# Recognizing a strand edge and a helix on a bacterial glyoxalase

The site on this bacterial glyoxalase poses a mixed chemical problem. An exposed strand offers backbone groups that need hydrogen-bond partners, a neighbouring helix presents greasy and aromatic side chains, and acidic residues lie around both. A binder must cover the nonpolar surface without stranding the polar groups. Here an 86-residue minibinder meets the site with its β-sheet and adjoining loops.

Target sequence: MEKLNQVMLYVDDVEKAKAFWTETLEFVVVSETPLAEDYVAVEVSPTKDAETSLTIMAKEFIEKYSPEVNLGTPSLMFKEKNFDALYSKLNDLGLTGHDIVEMNGQRVFNFQDGQGNYFAVSD

Starting binder: GREELEGKTFEVELRTLDGAEVVEMDFEELLDLLAEALEEGTRVMAFYNPEKGEVLIVVAYPNSSINILVDEETAEELMELMAEMR

Structure prediction before any mutation:
Amino acid sequence: MEKLNQVMLYVDDVEKAKAFWTETLEFVVVSETPLAEDYVAVEVSPTKDAETSLTIMAKEFIEKYSPEVNLGTPSLMFKEKNFDALYSKLNDLGLTGHDIVEMNGQRVFNFQDGQGNYFAVSD
Amino acid sequence: GREELEGKTFEVELRTLDGAEVVEMDFEELLDLLAEALEEGTRVMAFYNPEKGEVLIVVAYPNSSINILVDEETAEELMELMAEMR
């Protein structure tokens, strides 16, 4: 294995997730793939050249076509150079949980996507 | 094997973000399609439903996709043949 290529994120509302990751978090759309029954897979990444991307799919599609797949949110930690600015933005939107914590010389906070999926950011 | 697929036809769904069209392909047409996709580096996804014994295969092009729903045995044979083409 050479790299982590994609992480699957399953959500209730793909269009809402697309808007959150691209508009709120300023990720770029890498691809949009039409699937059966008008479902869509949306691939996003922090930059066009990022090594790892998120592929966002509807939970309902997975329940129909691949029901043994774990729909749980992956435990992801992102790194952000503009850490305090990102925290303030997400906090002003009511999408943060607890205050920033420091652990082993690294600051961390958690955020949610507005659909009950939670993630972490470190500096 | 290949022999079990020869003479079969497959319902193939051609999708864009605007809609879908169903066409029929014979085994050789489908295999040629999949071989071309692999040679060009086109992304192929598979969604396994062991409860129904089905696999949805999706070939992802820039503005469209091809969706093929087959039984698990057929999917295995297609995937083996595609691996041999690499």

All structures and outcomes are computed, and none has experimental confirmation. Each candidate adds substitutions to the incumbent, the best binder so far, and is compared with it.

## 1. Binder positions 19 and 51

The predicted change in binding for p.Gly19Glu/p.Glu51Asn is an increase. Position 19 has no steady target contact, and loop position 51 only grazes target Pro67 as either residue. Nearby, binder Tyr48 gains a backbone hydrogen bond with target Tyr65, and binder Pro50 settles against Pro67. Removing a negative charge near target Glu68 may help, though neither substitution is isolated. This candidate becomes the incumbent.

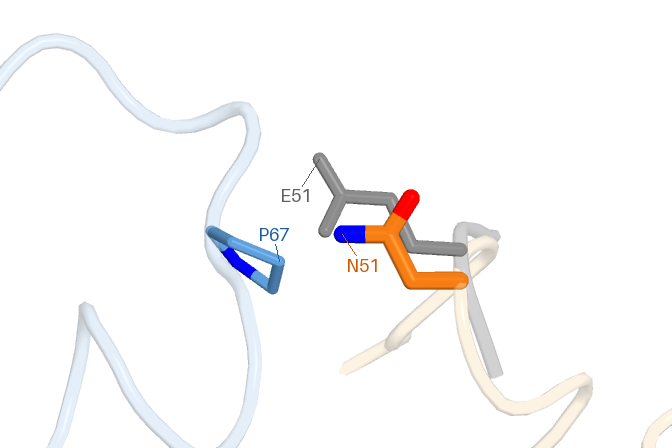
The p.Glu51Asn substitution beside target Pro67, with the old side chain gray, the new one orange and target residues blue. Each close-up shows one of several predicted models, with close polar atoms joined by dashes; the text counts only contacts that most of the models share.

## 2. Binder positions 42, 50 and 67

Grafting p.Thr42Ala/p.Pro50Arg/p.Asn67Val onto the incumbent improves its predicted grip. Arg50 gives up proline's contact with target Pro67 but forms a salt bridge with Glu68. On the fifth strand, Val67 trades asparagine's Leu35 contact and hydrogen bond to the target's Ala36 backbone for nonpolar contact with Ala36. Position 42 stays uninvolved, and binder Tyr48 loses its new bond. Charge pairing and valine's suitability for strands may both contribute. All three substitutions are carried forward.

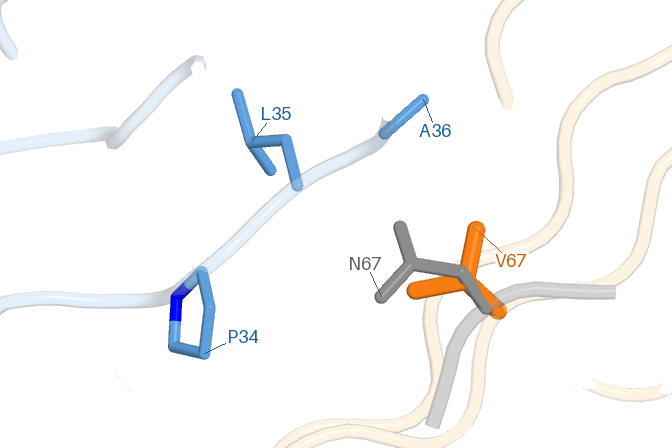
The p.Asn67Val substitution beside target Pro34, Leu35 and Ala36.

## 3. Binder positions 43 and 67

The predicted consequence of p.Arg43Tyr/p.Val67Gln is greatly weakened binding. Tyr43 loses arginine's salt bridge with target Glu43 and merely brushes Gln6. Gln67 hydrogen-bonds to the target backbone from Pro34 to Ala36, but binder Leu56 and Ser65 lose their packing against that stretch. The added bonds may cost a close fit, and the incumbent stays.

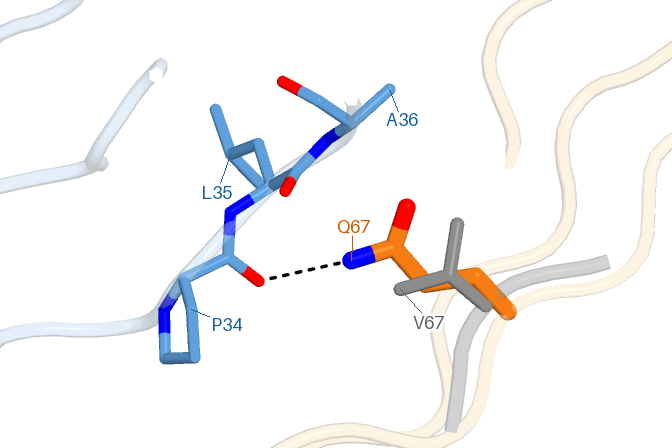
The p.Val67Gln substitution beside target Pro34, Leu35 and Ala36.

## 4. Binder positions 45, 47 and 56

Against the target, p.Met45Gly/p.Phe47Ala/p.Leu56Ile is predicted to perform far worse than the incumbent. The candidate has no reliable bound arrangement. In the incumbent, Met45 covers target Thr33, Phe47 nestles among Met57, Phe61, Ile62 and Tyr65, and Leu56 meets Ala36, Phe61 and Tyr65. Removing so much nonpolar bulk probably hollows out the interface, though the blame cannot be apportioned.

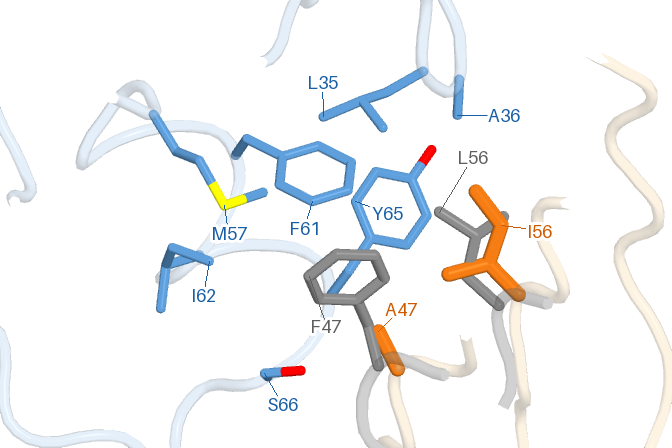
The p.Phe47Ala/p.Leu56Ile substitutions among target Leu35, Met57, Phe61, Ile62 and Tyr65.

## 5. Binder positions 15 and 45

For p.Arg15Glu/p.Met45Lys, predicted binding decreases. Arg15, on the first strand, donates hydrogen bonds to the target backbone at Leu35 and Glu37 and pairs with Asp38. Glutamate can do neither beside this acidic loop and keeps only the Pro34 contact. Lys45 meanwhile loosens methionine's contact with target Thr33. Both substitutions are discarded.

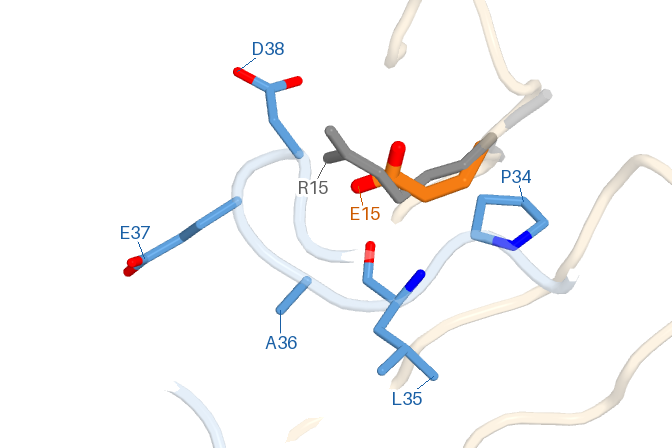
The p.Arg15Glu substitution beside the target segment from Pro34 to Asp38.

## 6. Binder positions 51 and 62

Adding p.Asn51Lys/p.Pro62Lys tightens the predicted grip. Where asparagine only skimmed target Pro67, Lys51 forms a backbone hydrogen bond to Glu68. Binder Arg50 does likewise but loses its salt bridge, and Asn49 loses a bond to target Lys64. In another loop, Lys62 comes within slight reach of target Glu32. A reseated loop and added positive charge near acidic residues are plausible explanations. This candidate becomes the incumbent.

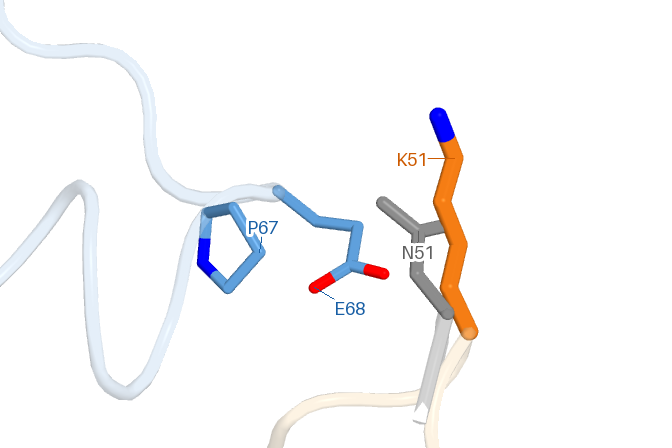
The p.Asn51Lys substitution beside target Pro67 and Glu68.

## 7. Binder positions 17 and 51

The modelled result of p.Leu17Tyr/p.Lys51Asn is weakened binding. Leu17 reaches from a loop to target Glu32, Pro34 and Val40, whereas the larger, flatter tyrosine retains only Val40. Asn51 forfeits the bond to target Glu68. Binder Arg43 gains polar links to target Ser31 and Glu43, apparently without compensating, so the incumbent stays.

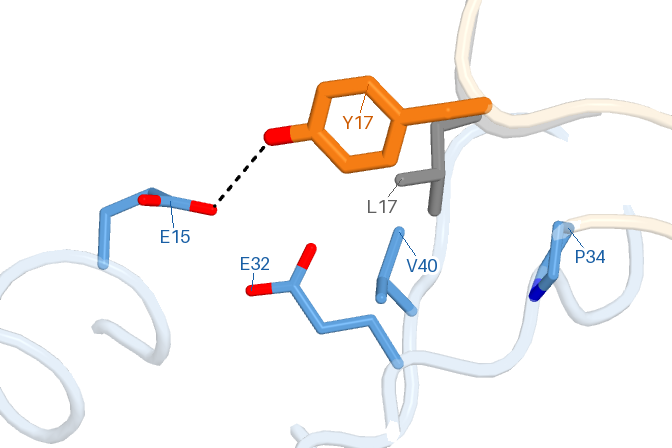
The p.Leu17Tyr substitution with target Glu15, Glu32, Pro34 and Val40.

## 8. Binder positions 17 and 45

The p.Leu17Asn/p.Met45Gln variant is expected to perform worse than the incumbent. Asn17 holds none of leucine's contacts, and Gln45 only brushes target Thr33, Leu35 and Met57. Binder Arg43 exchanges its bond to Thr33 for a salt bridge with target Glu43. The amides resemble their predecessors in size, which suggests that nonpolar character matters at one or both positions. Neither is kept.

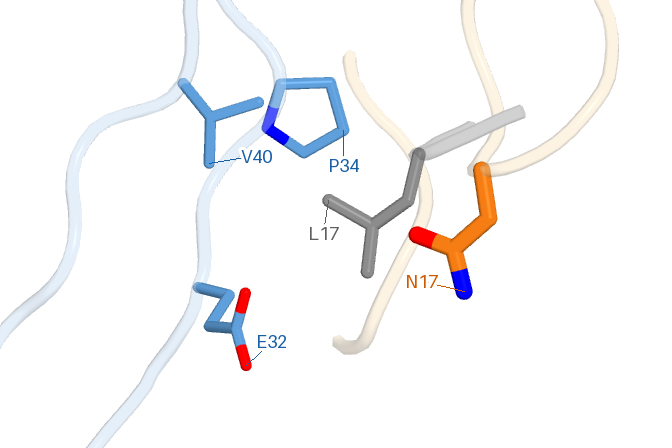
The p.Leu17Asn substitution beside target Glu32, Pro34 and Val40.

## 9. Binder positions 50, 62 and 67

With p.Arg50Pro/p.Lys62Pro/p.Val67Asn, predicted binding falls sharply. All three restore starting residues. Pro50 still touches target Glu68 but has no backbone NH to donate, and the bonds from binder positions 50 and 51 both vanish. Pro62 remains marginal. Asn67 regains its bond to target Ala36, while binder Met45 and Phe47 lose contact with Thr33 and Leu35, respectively. Disturbed anchoring and packing may together explain the loss, and the incumbent stands.

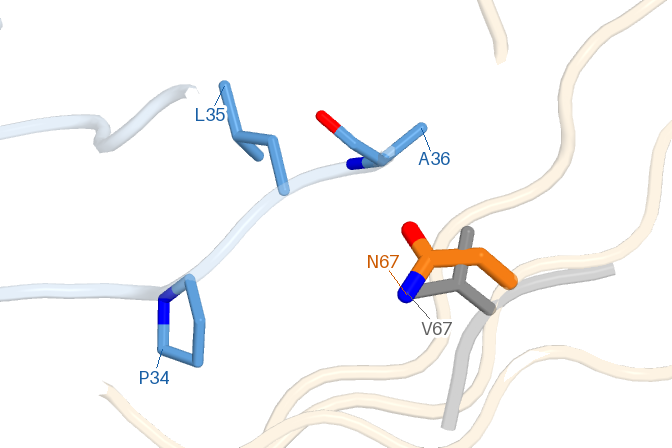
The p.Val67Asn substitution beside target Pro34, Leu35 and Ala36.

## 10. Binder positions 62 and 63

Grafting p.Lys62His/p.Asn63Tyr onto the incumbent leaves its predicted grip about the same. Old and new loop residues alike only skim target Glu32 and, from position 63, Pro34. This rim seems to tolerate rings and to have little need of lysine's charge. The incumbent is retained.

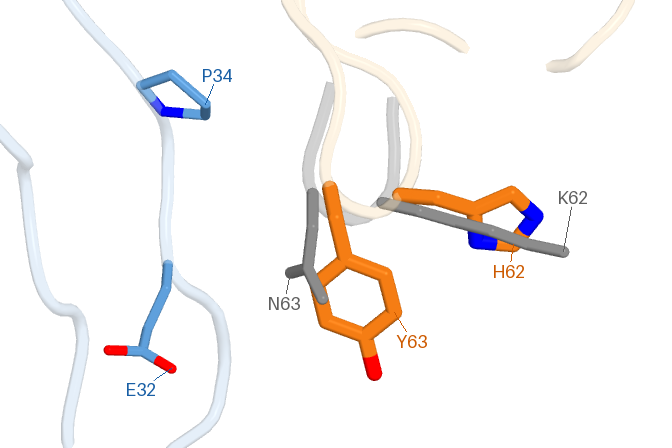
The p.Lys62His/p.Asn63Tyr substitutions near target Glu32 and Pro34.

## 11. Binder positions 48 and 49

The computed consequence of p.Tyr48Phe/p.Asn49Gly is much weaker binding. Position 48 loses its backbone hydrogen bond to target Ser66. Gly49 gains a backbone bond with target Tyr65 but abandons Pro67, and binder Arg50 loses its bond to Glu68. Phenylalanine has the same backbone as tyrosine, so a shift of the strand end, perhaps allowed by glycine's flexibility, seems likely. The pair is dropped.

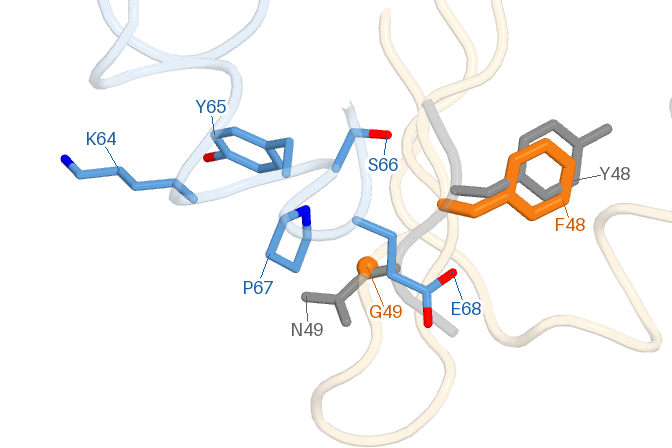
The p.Tyr48Phe/p.Asn49Gly substitutions along the target segment from Lys64 to Glu68.

## 12. Binder positions 45, 62 and 65

In prediction, p.Met45His/p.Lys62Pro/p.Ser65Val fares far worse than the incumbent. His45 hardly reaches target Thr33, and Pro62 has no steady contact. Val65 still touches target Pro34 but lacks the hydroxyl with which serine bonds to its backbone. Binder Arg15 also loses its bond to Leu35, and Leu17 withdraws from Glu32 and Pro34, suggesting that these strand-edge contacts depend on one another. Nothing is carried forward.

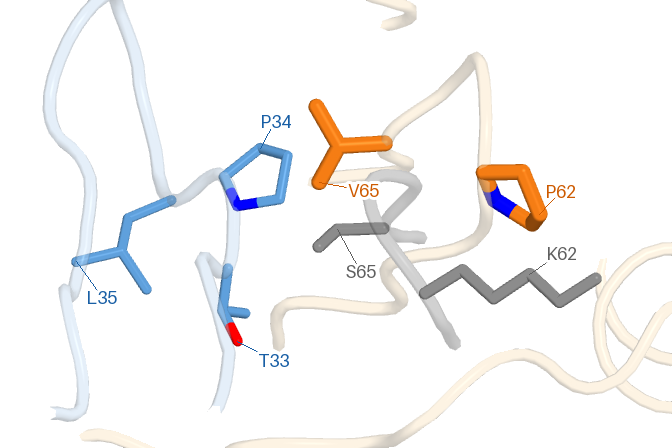
The p.Lys62Pro/p.Ser65Val substitutions near target Thr33, Pro34 and Leu35.

## 13. Binder positions 64 and 65

The predicted change for p.Ser64Leu/p.Ser65Lys is a large decrease in binding. Leu64 loses serine's faint contact with target Pro34. Lys65 reaches past the Pro34 backbone to bond with those of Leu35 and Glu37, which binder Arg15 already serves. Arg15 loses Leu35, and Leu17 again leaves Glu32 and Pro34, despite gains at binder Arg43 and Met45. As with valine, replacing the small serine seems to unsettle its neighbours. The incumbent stays.

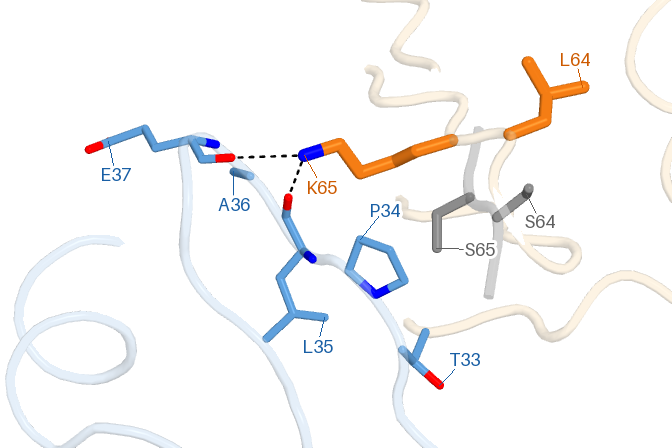
The p.Ser64Leu/p.Ser65Lys substitutions along the target segment from Thr33 to Glu37.

## 14. Binder positions 15, 47 and 65

Introducing p.Arg15His/p.Phe47Val/p.Ser65Val greatly loosens the predicted grip. No dependable pose emerges, so the new contacts are unknown. Histidine lacks arginine's reach toward target Leu35 and Glu37, Val47 is probably too small for the space beside the target helix, and Val65 cannot replace serine's bond to Pro34. Any of these could contribute, and all are discarded.

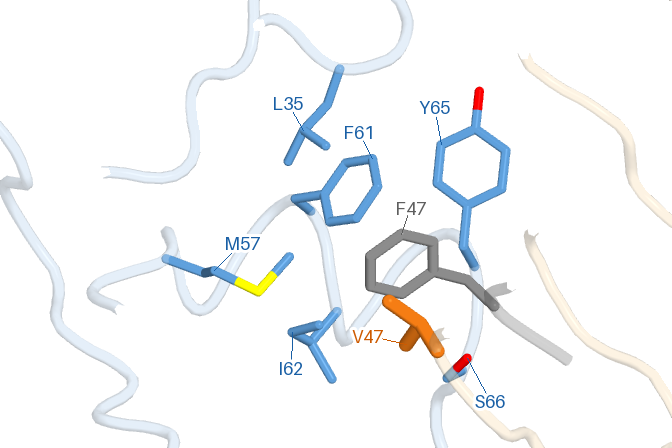
The p.Phe47Val substitution among target Leu35, Met57, Phe61, Ile62 and Tyr65.

## 15. Binder positions 43 and 56

Weakened binding is the predicted consequence of p.Arg43Phe/p.Leu56Ala. Phe43 cannot make arginine's hydrogen bond to target Thr33. On the fourth strand, Ala56 keeps target Tyr65 but falls short of Ala36 and Phe61. Leucine's length appears useful for bridging the target's strand and helix, although its effect is not isolated. The incumbent remains.

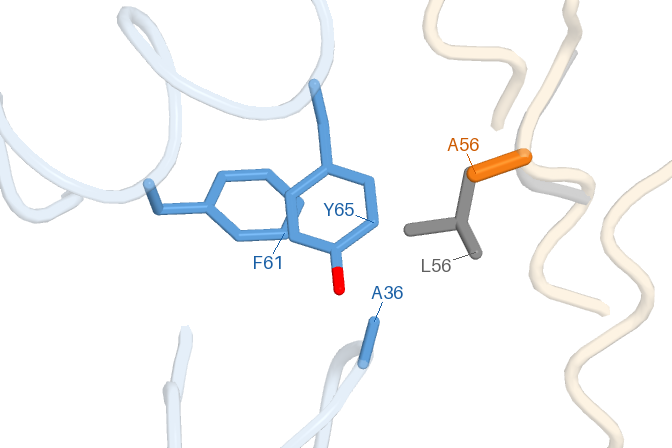
The p.Leu56Ala substitution beside target Ala36, Phe61 and Tyr65.

## 16. Binder positions 58, 65 and 67

The p.Val58Phe/p.Ser65Trp/p.Val67Trp variant is predicted to perform far worse than the incumbent. It cannot be placed on the target with confidence. The original small side chains lie against target Leu35, Pro34 and Ala36, respectively, and bulky rings probably hold the sheet away from this stretch. The candidate is set aside.

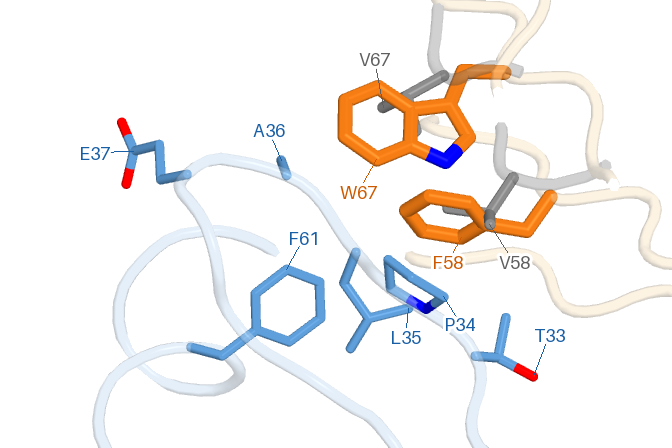
The p.Val58Phe/p.Val67Trp substitutions near target Pro34, Leu35, Ala36 and Phe61.

## 17. Binder positions 43 and 50

For p.Arg43Ser/p.Arg50Tyr, predicted binding is essentially unchanged. Ser43 loses the bond to target Thr33. Tyr50 still rests against target Glu68, without the backbone bond, and binder Arg15 picks up Pro34. Neither arginine seems indispensable, so the earlier losses involving position 43 may reflect aromatic bulk or the accompanying substitutions. The incumbent is retained.

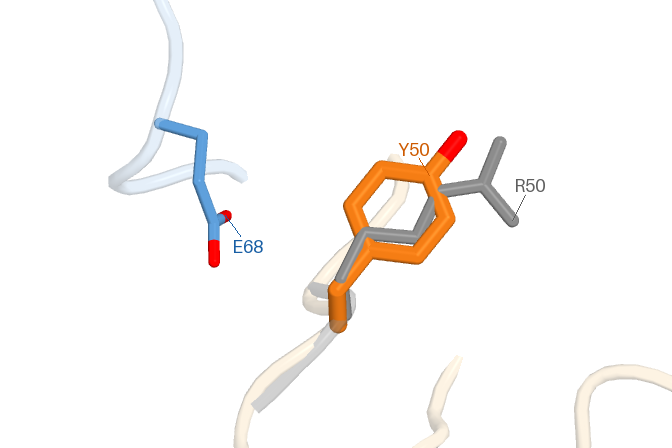
The p.Arg50Tyr substitution beside target Glu68.

## 18. Binder positions 43, 58 and 67

Grafting p.Arg43Phe/p.Val58Leu/p.Val67Asn onto the incumbent loosens its predicted grip. Phe43 only grazes target Thr33, Leu58 keeps valine's contact with Leu35, and Asn67 bonds to the Ala36 backbone. As in candidate 9, which also restores Asn67, binder Glu13 gains a bond to target Glu37 while Met45 and Phe47 lose Thr33 and Leu35. The recurrence suggests that asparagine shifts the sheet at the expense of packing. The incumbent stays.

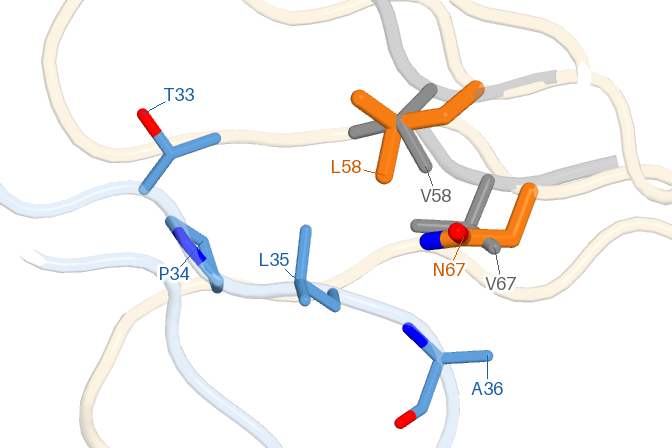
The p.Val58Leu/p.Val67Asn substitutions along the target segment from Thr33 to Ala36.

## What the target asks of a binder

Candidate 6 is the best overall, with far better predicted binding than the start. It carries p.Gly19Glu/p.Thr42Ala/p.Pro50Arg/p.Glu51Lys/p.Pro62Lys/p.Asn67Val.

Final binder: GREELEGKTFEVELRTLDEAEVVEMDFEELLDLLAEALEEGARVMAFYNRKKGEVLIVVAYKNSSIVILVDEETAEELMELMAEMR

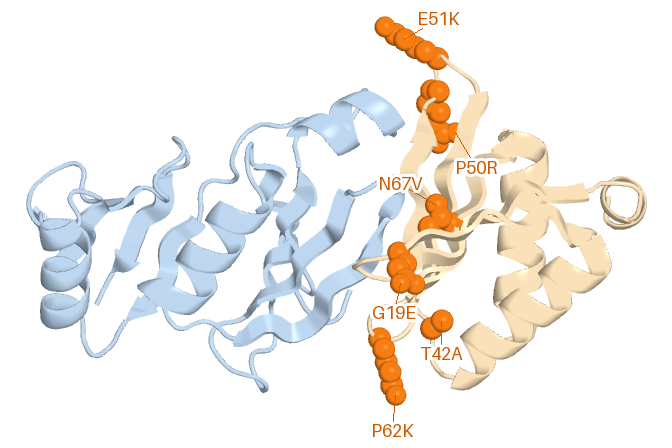
The final complex, with the target pale blue, the binder pale orange and side chains that differ from the start shown as orange spheres.

Because the substitutions come in groups, preferences at single positions are inferences. The predictions favor a nonpolar centre, with binder Phe47 and Leu56 against the target helix, Met45 over Thr33, and Leu17 against Pro34 and Val40. Along the target's strand edge they favor compact side chains, namely Val58, Ser65 and Val67, with the long, cationic Arg15 and the Ser65 hydroxyl bonding to the backbone. At the other end, they favor a binder segment from Tyr48 to Lys51 shaped to make backbone bonds to target Ser66 and Glu68. Binder positions 43, 50, 62 and 63 allow some variation.

The predictions disfavor small or polar replacements in the nonpolar centre, bulky rings against the strand edge, an acid at binder position 15, glycine at 49 and proline at 50. They also disfavor extra hydrogen bonds won at the cost of existing packing.